Biochemist: The target is a DUF3006 domain-containing protein from Bacillaceae.

Target sequence: MKGFLDRIEDQQFAVILVEELNQEFILPKEKLPPDSTEKSYFDVTVENGQITAITWNEQETSAQQQKVDDMMEKLRSKSKGSKYKK

Starting binder: SNVLEKQAAIVEKAANNILNRLKGLSAKEIEKKAKDAFKEFKKVLEEAKKNLPGNDPEAEILKTAFKYIRNDFRKAVYDLIKEKREEEAAQ

The two are predicted to dock like this:
């Protein structure tokens, strides 16, 4: 299953969105894989309503970033909005 | 489509407007207002998502972009606090 690091709350709690389950899960941020960055995607295992395994998915992270970057570049060029992304 | 452009522009303008209001404040004032700023922007994002068409692949990509913009906005508020602290310490 795929998870997305939606946000860190109170600088302590990672909120992982699993869209396949339409659920959010909370982990201490120290339980994230060591390579985790903001906007990261993960392969997760969910058992008994809990995340029991989480690994960083670099391929999905990069693919989603590219889709978002392409979309925003297209929309901003039509509106002549300011750019702030790389 | 026009709806996607409009909602993206509303979201980005709202983020900029909130950040600009905070830039005039001291580090302590921004720290006190940060949670309310996050709540205000969350409401903007929720409203923008409601206005997007259903069953539209481009709308789904834009919803993902809104998650990224929210993360960037939160980081920008914390970075502004840090910047203000450094300026105040240098005076």
């Amino acid at each position: 299953m795929k998870g997305f690091l939606d946000r860190i709350e109170d600088q302590q709690f990672a909120v992982i969105l699993v869209e396949e389950l339409n659920q959010e899960f909370i982990l201490p941020k120290e339980k994230l894989p060591p390579d985790s960055t903001e906007k990261s995607y993960f392969d997760v295992t969910v058992e008994n309503g809990q995340i029991t395994a989480i690994t960083w998915n670099e391929q999905e992270t990069s693919a989603q970033q590219q889709k978002v970057d392409d979309m925003m570049e297209k929309l901003r060029s039509k509106s002549k909005g300011s750019k702030y992304k790389k | 489509s026009n709806v996607l452009e409009k909602q993206a522009a509303i979201v980005e303008k709202a983020a900029n407007n909130i950040l600009n209001r905070l830039k005039g404040l001291s580090a302590k004032e921004i720290e006190k207002k940060a949670k309310d700023a996050f709540k205000e922007f969350k409401k903007v994002l929720e409203e923008a998502k409601k206005n997007l068409p259903g069953n539209d692949p481009e709308a789904e990509i834009l919803k993902t972009a809104f998650k990224y913009i929210r993360n960037d906005f939160r980081k920008a508020v914390y970075d502004l606090i840090k910047e203000k602290r450094e300026e105040e310490a240098a005076q």

All structures and effects on binding here are computed, not measured.

The first round changes the binder by I61Y and Y68Q. What happens?

Structural biologist: The pair is predicted to be very harmful. On binder helix 3, I61 lies against target K67 and M71, while Y68 reaches target F4, K39, Q65 and V68. The variant cannot be placed reliably; crowding at 61 or losing the ring at 68 could be responsible.

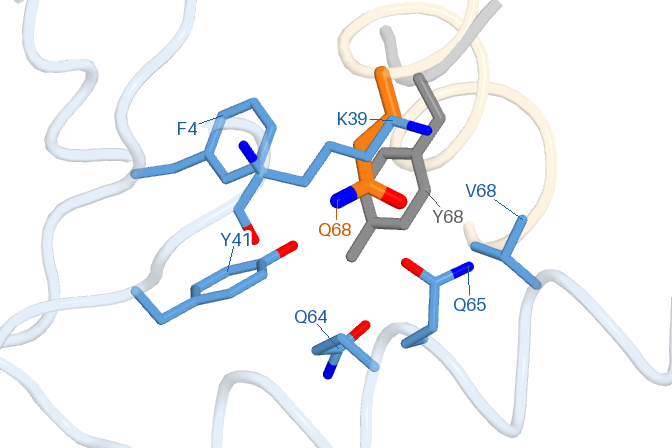
Y68Q overlaid on the earlier pose, with the old side chain gray, the new one orange and target residues, including F4, K39 and V68, blue. Here and below, any dashes link polar atoms that lie close in one sampled model; the text goes by what most predictions agree on, which may be fewer bonds.

Biochemist: What about L62F with A65G?

Structural biologist: It underperforms badly in silico, leaving the binding position uncertain. Binder L62 normally meets target L75, and A65 meets target V68 and M72. Phenylalanine may fit poorly, while glycine removes a methyl group and may loosen helix 3.

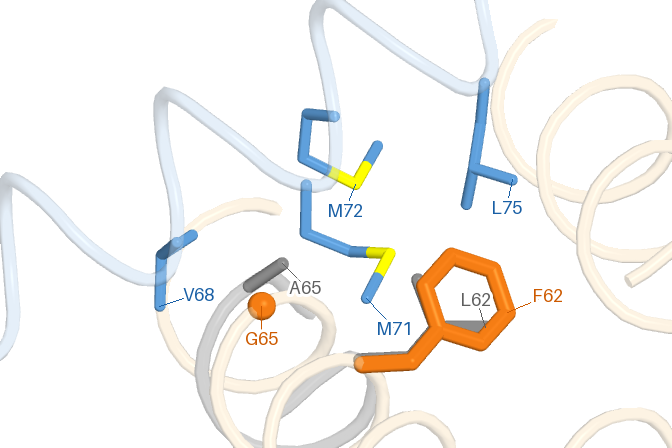
L62F and A65G near target V68, M71, M72 and L75.

Biochemist: And K67L with N71H?

Structural biologist: This pair is expected to help and becomes the incumbent. Binder position 67 trades a salt bridge with target E19 for hydrophobic contact with F4. Histidine at 71 keeps the hydrogen bond to target D6's backbone, adds one to E38 and rests against K39. Either change could supply the gain.

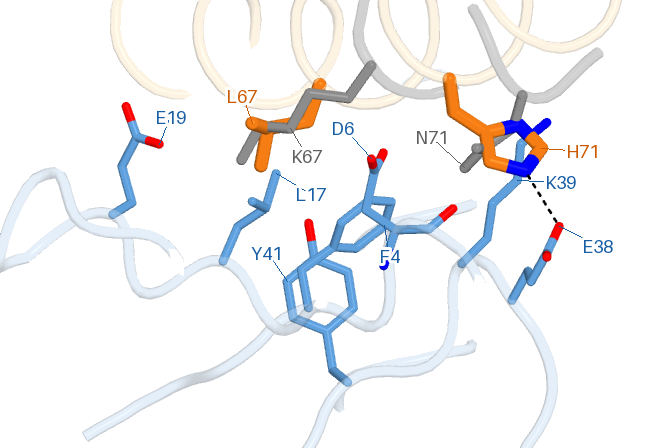
K67L and N71H near target F4, D6, E19, E38 and K39.

Biochemist: How do T64V and R74Y fare?

Structural biologist: They underperform in silico. Both helix 3 positions keep their target partners, V68 and R7 respectively, and binder L67 gains target L17. Tyrosine even removes a positive charge beside R7, so the contacts don't explain the loss.

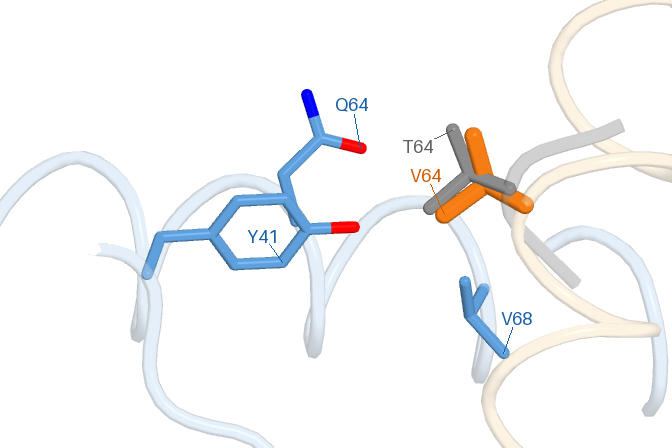
T64V near target Y41, Q64 and V68.

Biochemist: What of H71Y with R74D?

Structural biologist: Together they are expected to hurt. Tyrosine spreads across target D6, R7, E38 and K39 but lacks histidine's hydrogen bonds, and the short aspartate only grazes target R7, which arginine lay against. Either loss may matter.

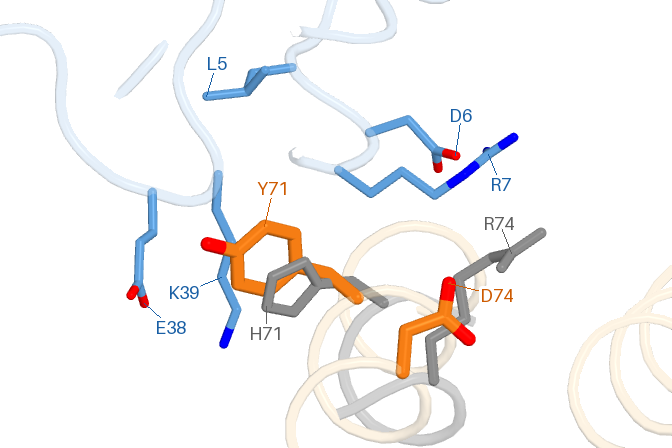
H71Y and R74D near target D6, R7, E38 and K39.

Biochemist: And E12Y with L62R?

Structural biologist: That is predicted to be very harmful, with no dependable placement. It replaces E12 on binder helix 1, which pairs with target R76, and puts a charge where leucine met target L75. Both are plausible costs.

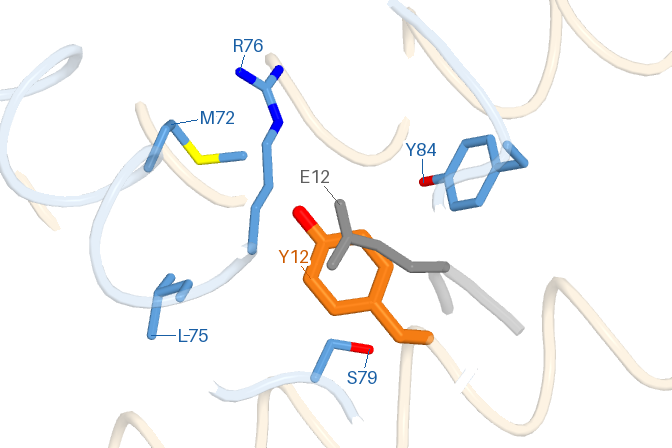
E12Y near target M72, L75 and R76.

Biochemist: What does R74F do alone?

Structural biologist: It underperforms in silico. Phenylalanine still contacts target R7, and binder E5 gains contact with target L75 and a salt bridge to K78. The cause is unclear, but arginine appears useful despite the neighbouring positive charge.

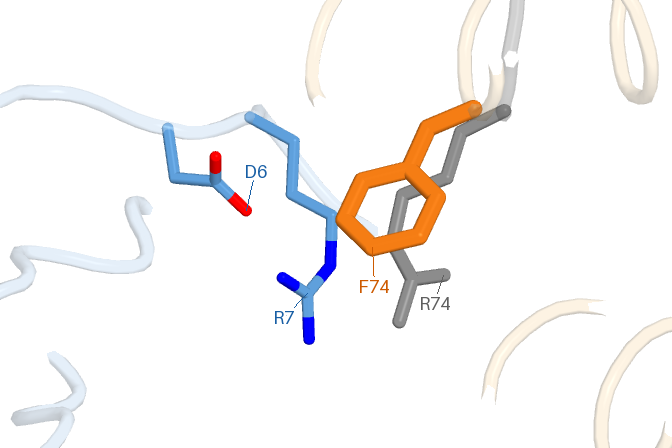
R74F near target D6 and R7.

Biochemist: How about A8M with F38V?

Structural biologist: The pair outperforms the incumbent in silico, and both changes carry forward. On helix 1, alanine touched only target L75; the longer, flexible methionine also reaches M72. Binder position 38, on helix 2, makes no lasting target contact either way. Fuller hydrophobic packing is a plausible reason, though neither change is isolated.

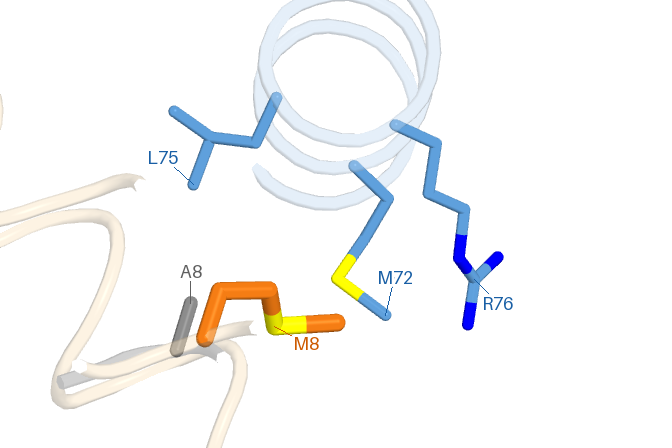
A8M near target M72, L75 and R76.

Biochemist: What comes of L62V with H71E?

Structural biologist: They are expected to hurt greatly. The binder shifts, with position 62 moving from target L75 to M71. Glutamate loses histidine's hydrogen bond to target E38 and its contact with K39, and probably repels E38.

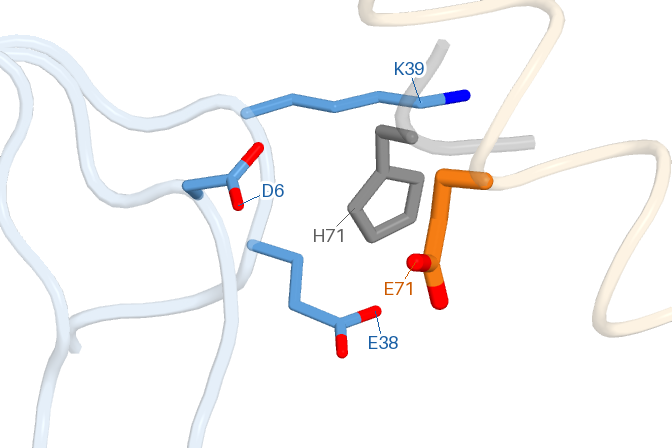
H71E near target D6, E38 and K39.

Biochemist: And E5N with D72S?

Structural biologist: This round underperforms badly in silico. On helix 1, asparagine hardly reaches target L75 and K78, where glutamate rested. On helix 3, serine gives up the salt bridge to target K39. A new bridge from binder K49 to target E19 apparently cannot compensate.

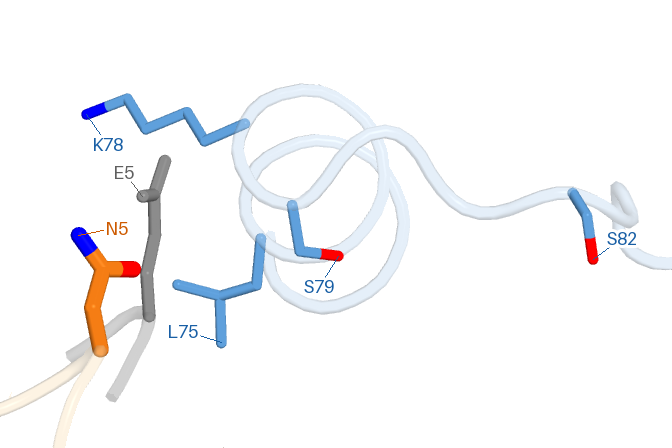
E5N near target L75 and K78.

Biochemist: What about I61M with A65D?

Structural biologist: They are predicted to be very harmful, and no convincing complex emerges. Alanine sat against target V68, so aspartate probably pushes a charge onto a hydrophobic surface. Replacing isoleucine beside target K67 and M71 may contribute.

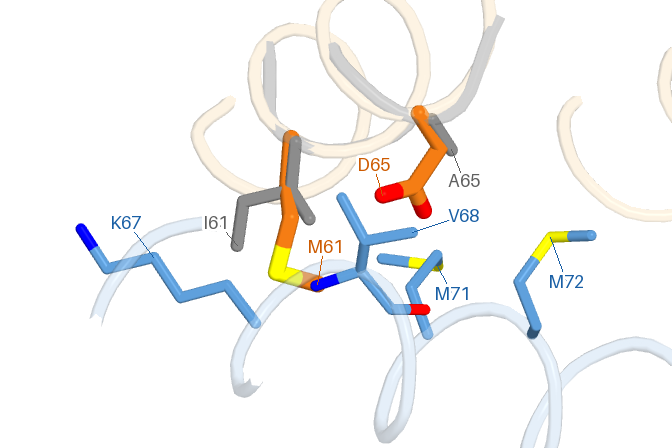
I61M and A65D overlaid on the earlier pose, near target K67, V68, M71 and M72.

Biochemist: And I61V by itself?

Structural biologist: It is predicted to be harmless but no better, so the incumbent keeps I61. Valine preserves contact with target K67 and M71, suggesting that a smaller branched side chain suffices.

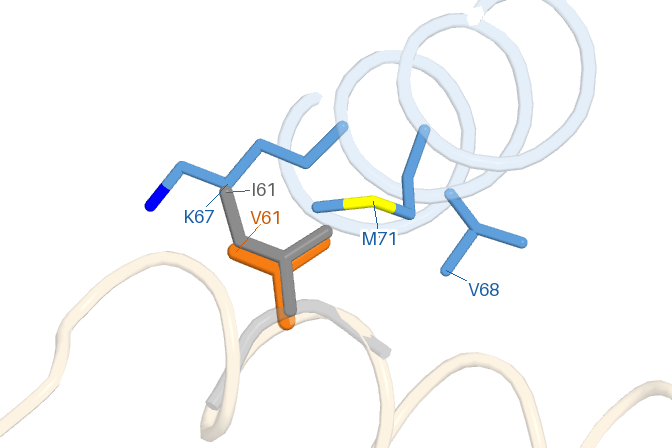
I61V near target K67, V68 and M71.

Biochemist: How do E12W and I61W fare?

Structural biologist: They underperform severely in silico. Position 12 exchanges its salt bridge with target R76 for contact with M72. Tryptophan at 61 retains target K67 and M71, but binder L62 loses target L75, perhaps because the bulky rings disturb the fit.

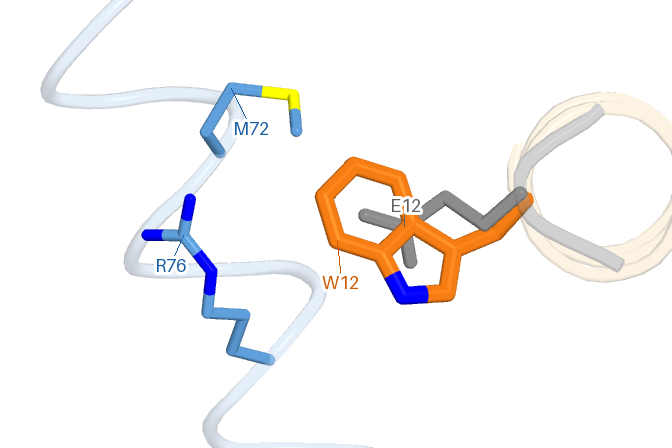
E12W near target M72 and R76.

Biochemist: What does L67I do?

Structural biologist: It is predicted to be helpful and joins the incumbent. Isoleucine keeps target F4 and adds E19. Nearby, binder Y68 gains a hydrogen bond to target Q65's backbone, and binder H71 regains one to target D6's. Moving the side chain's branch point may seat this stretch of helix better.

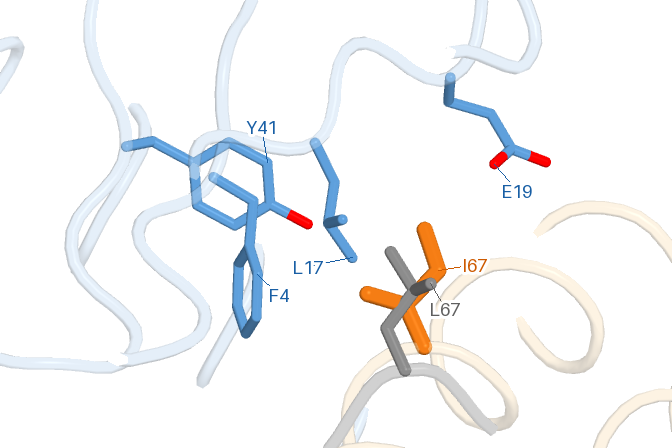
L67I near target F4, L17, E19 and Y41.

Biochemist: And I67R with Y68D?

Structural biologist: That is expected to hurt greatly, and the binder's placement becomes uncertain. Isoleucine touched target F4 and E19, while tyrosine spanned F4, K39, Y41, Q65 and V68. Charged replacements probably suit this partly aromatic patch poorly.

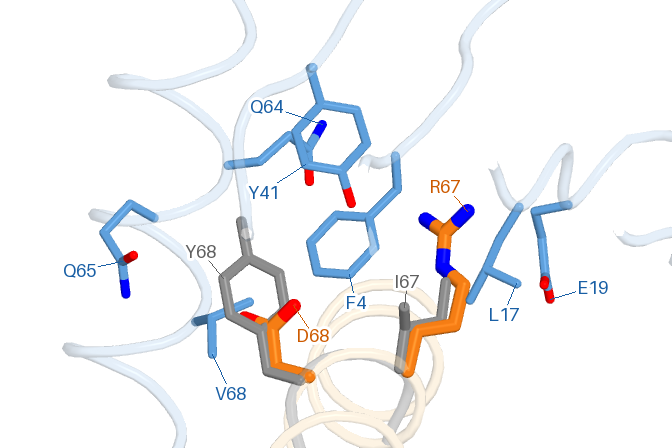
I67R and Y68D overlaid on the earlier pose, near target F4, E19, Y41 and Q65.

Biochemist: What about R70E?

Structural biologist: It is predicted to be neutral, so R70 stays. Arginine, on helix 3, pairs with target E24 but sits near positive R7; glutamate holds neither contact. Binder T64 and R74 gain polar links to target E19 and D6 respectively, while binder Y68 loses its hydrogen bond. These effects may cancel.

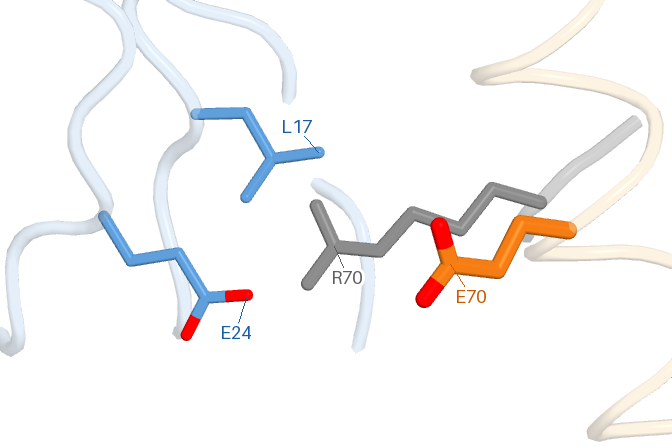
R70E near target L17 and E24.

Biochemist: And E58Q with R74K?

Structural biologist: The pair underperforms badly in silico. Glutamine, on helix 3, keeps target M71 but loses the salt bridge to target K74. Lysine loses arginine's contact with target R7 and its bridge to E9. Binder Y68 also sheds contacts, and binder R70 switches from target E24 to D6. Even conservative swaps can apparently unsettle a network of charges.

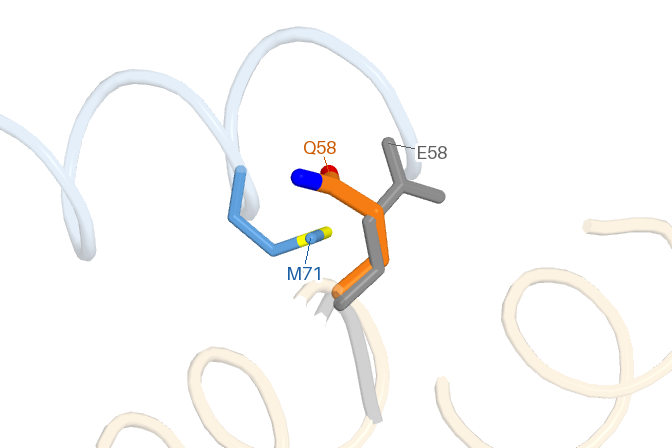
E58Q near target M71, with the old binder overlaid on the new pose.

Biochemist: What does L62R do alone?

Structural biologist: It is predicted to be very harmful. Position 62 leaves target L75 for M71, and binder E12 and E58 lose their salt bridges, although binder T64 gains target Q64. A long, charged side chain seems to disrupt the fit along the target helix.

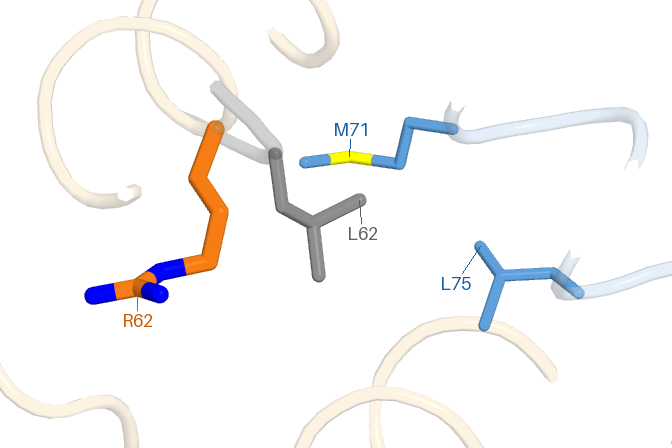
L62R near target M71 and L75.

Biochemist: How about I67R with Y68F?

Structural biologist: They are expected to hurt greatly. Arginine keeps target F4, reaches L17 and bridges to E19. Phenylalanine retains tyrosine's packing partners but cannot hydrogen-bond to target Q65's backbone. The missing hydroxyl or the charge beside F4 could explain the loss.

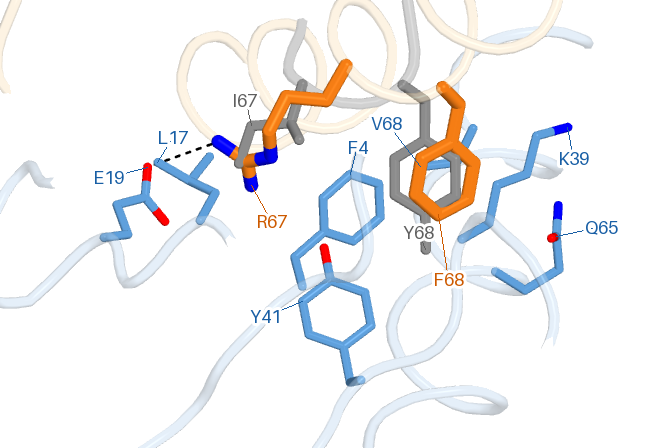
I67R and Y68F near target F4, L17, E19 and Q65.

Biochemist: Which design comes out best overall?

Structural biologist: The incumbent carrying A8M, F38V, K67I and N71H. It far outperforms the starting binder in silico, with a confidently predicted interface.

Final binder: SNVLEKQMAIVEKAANNILNRLKGLSAKEIEKKAKDAVKEFKKVLEEAKKNLPGNDPEAEILKTAFIYIRHDFRKAVYDLIKEKREEEAAQ

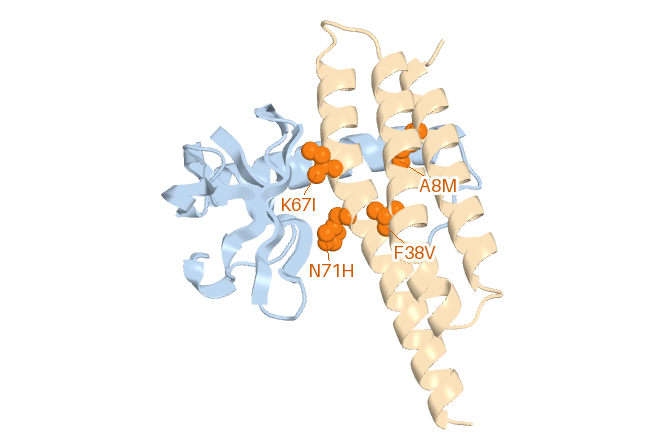
The final complex, with the target pale blue, the binder pale orange and side chains that differ from the start as orange spheres.

Biochemist: So what does this target want from a binder?

Structural biologist: The predictions favor snug hydrophobic packing along target V68, M71, M72 and L75. That means isoleucine or valine at binder position 61, leucine at 62 and, judging from paired changes, methionine at 8 and alanine at 65. Around target F4, they favor binder I67 and Y68, with H71 nearby hydrogen-bonding to target D6 and E38.

They also favor keeping arginine at binder position 74, and acidic side chains at 12, 58 and 72 facing target R76, K74 and K39, although the evidence for those acids comes from paired changes. Avoid charge at 62, and probably at 65 and 68, and be wary of large rings at 61 or an acid at 71.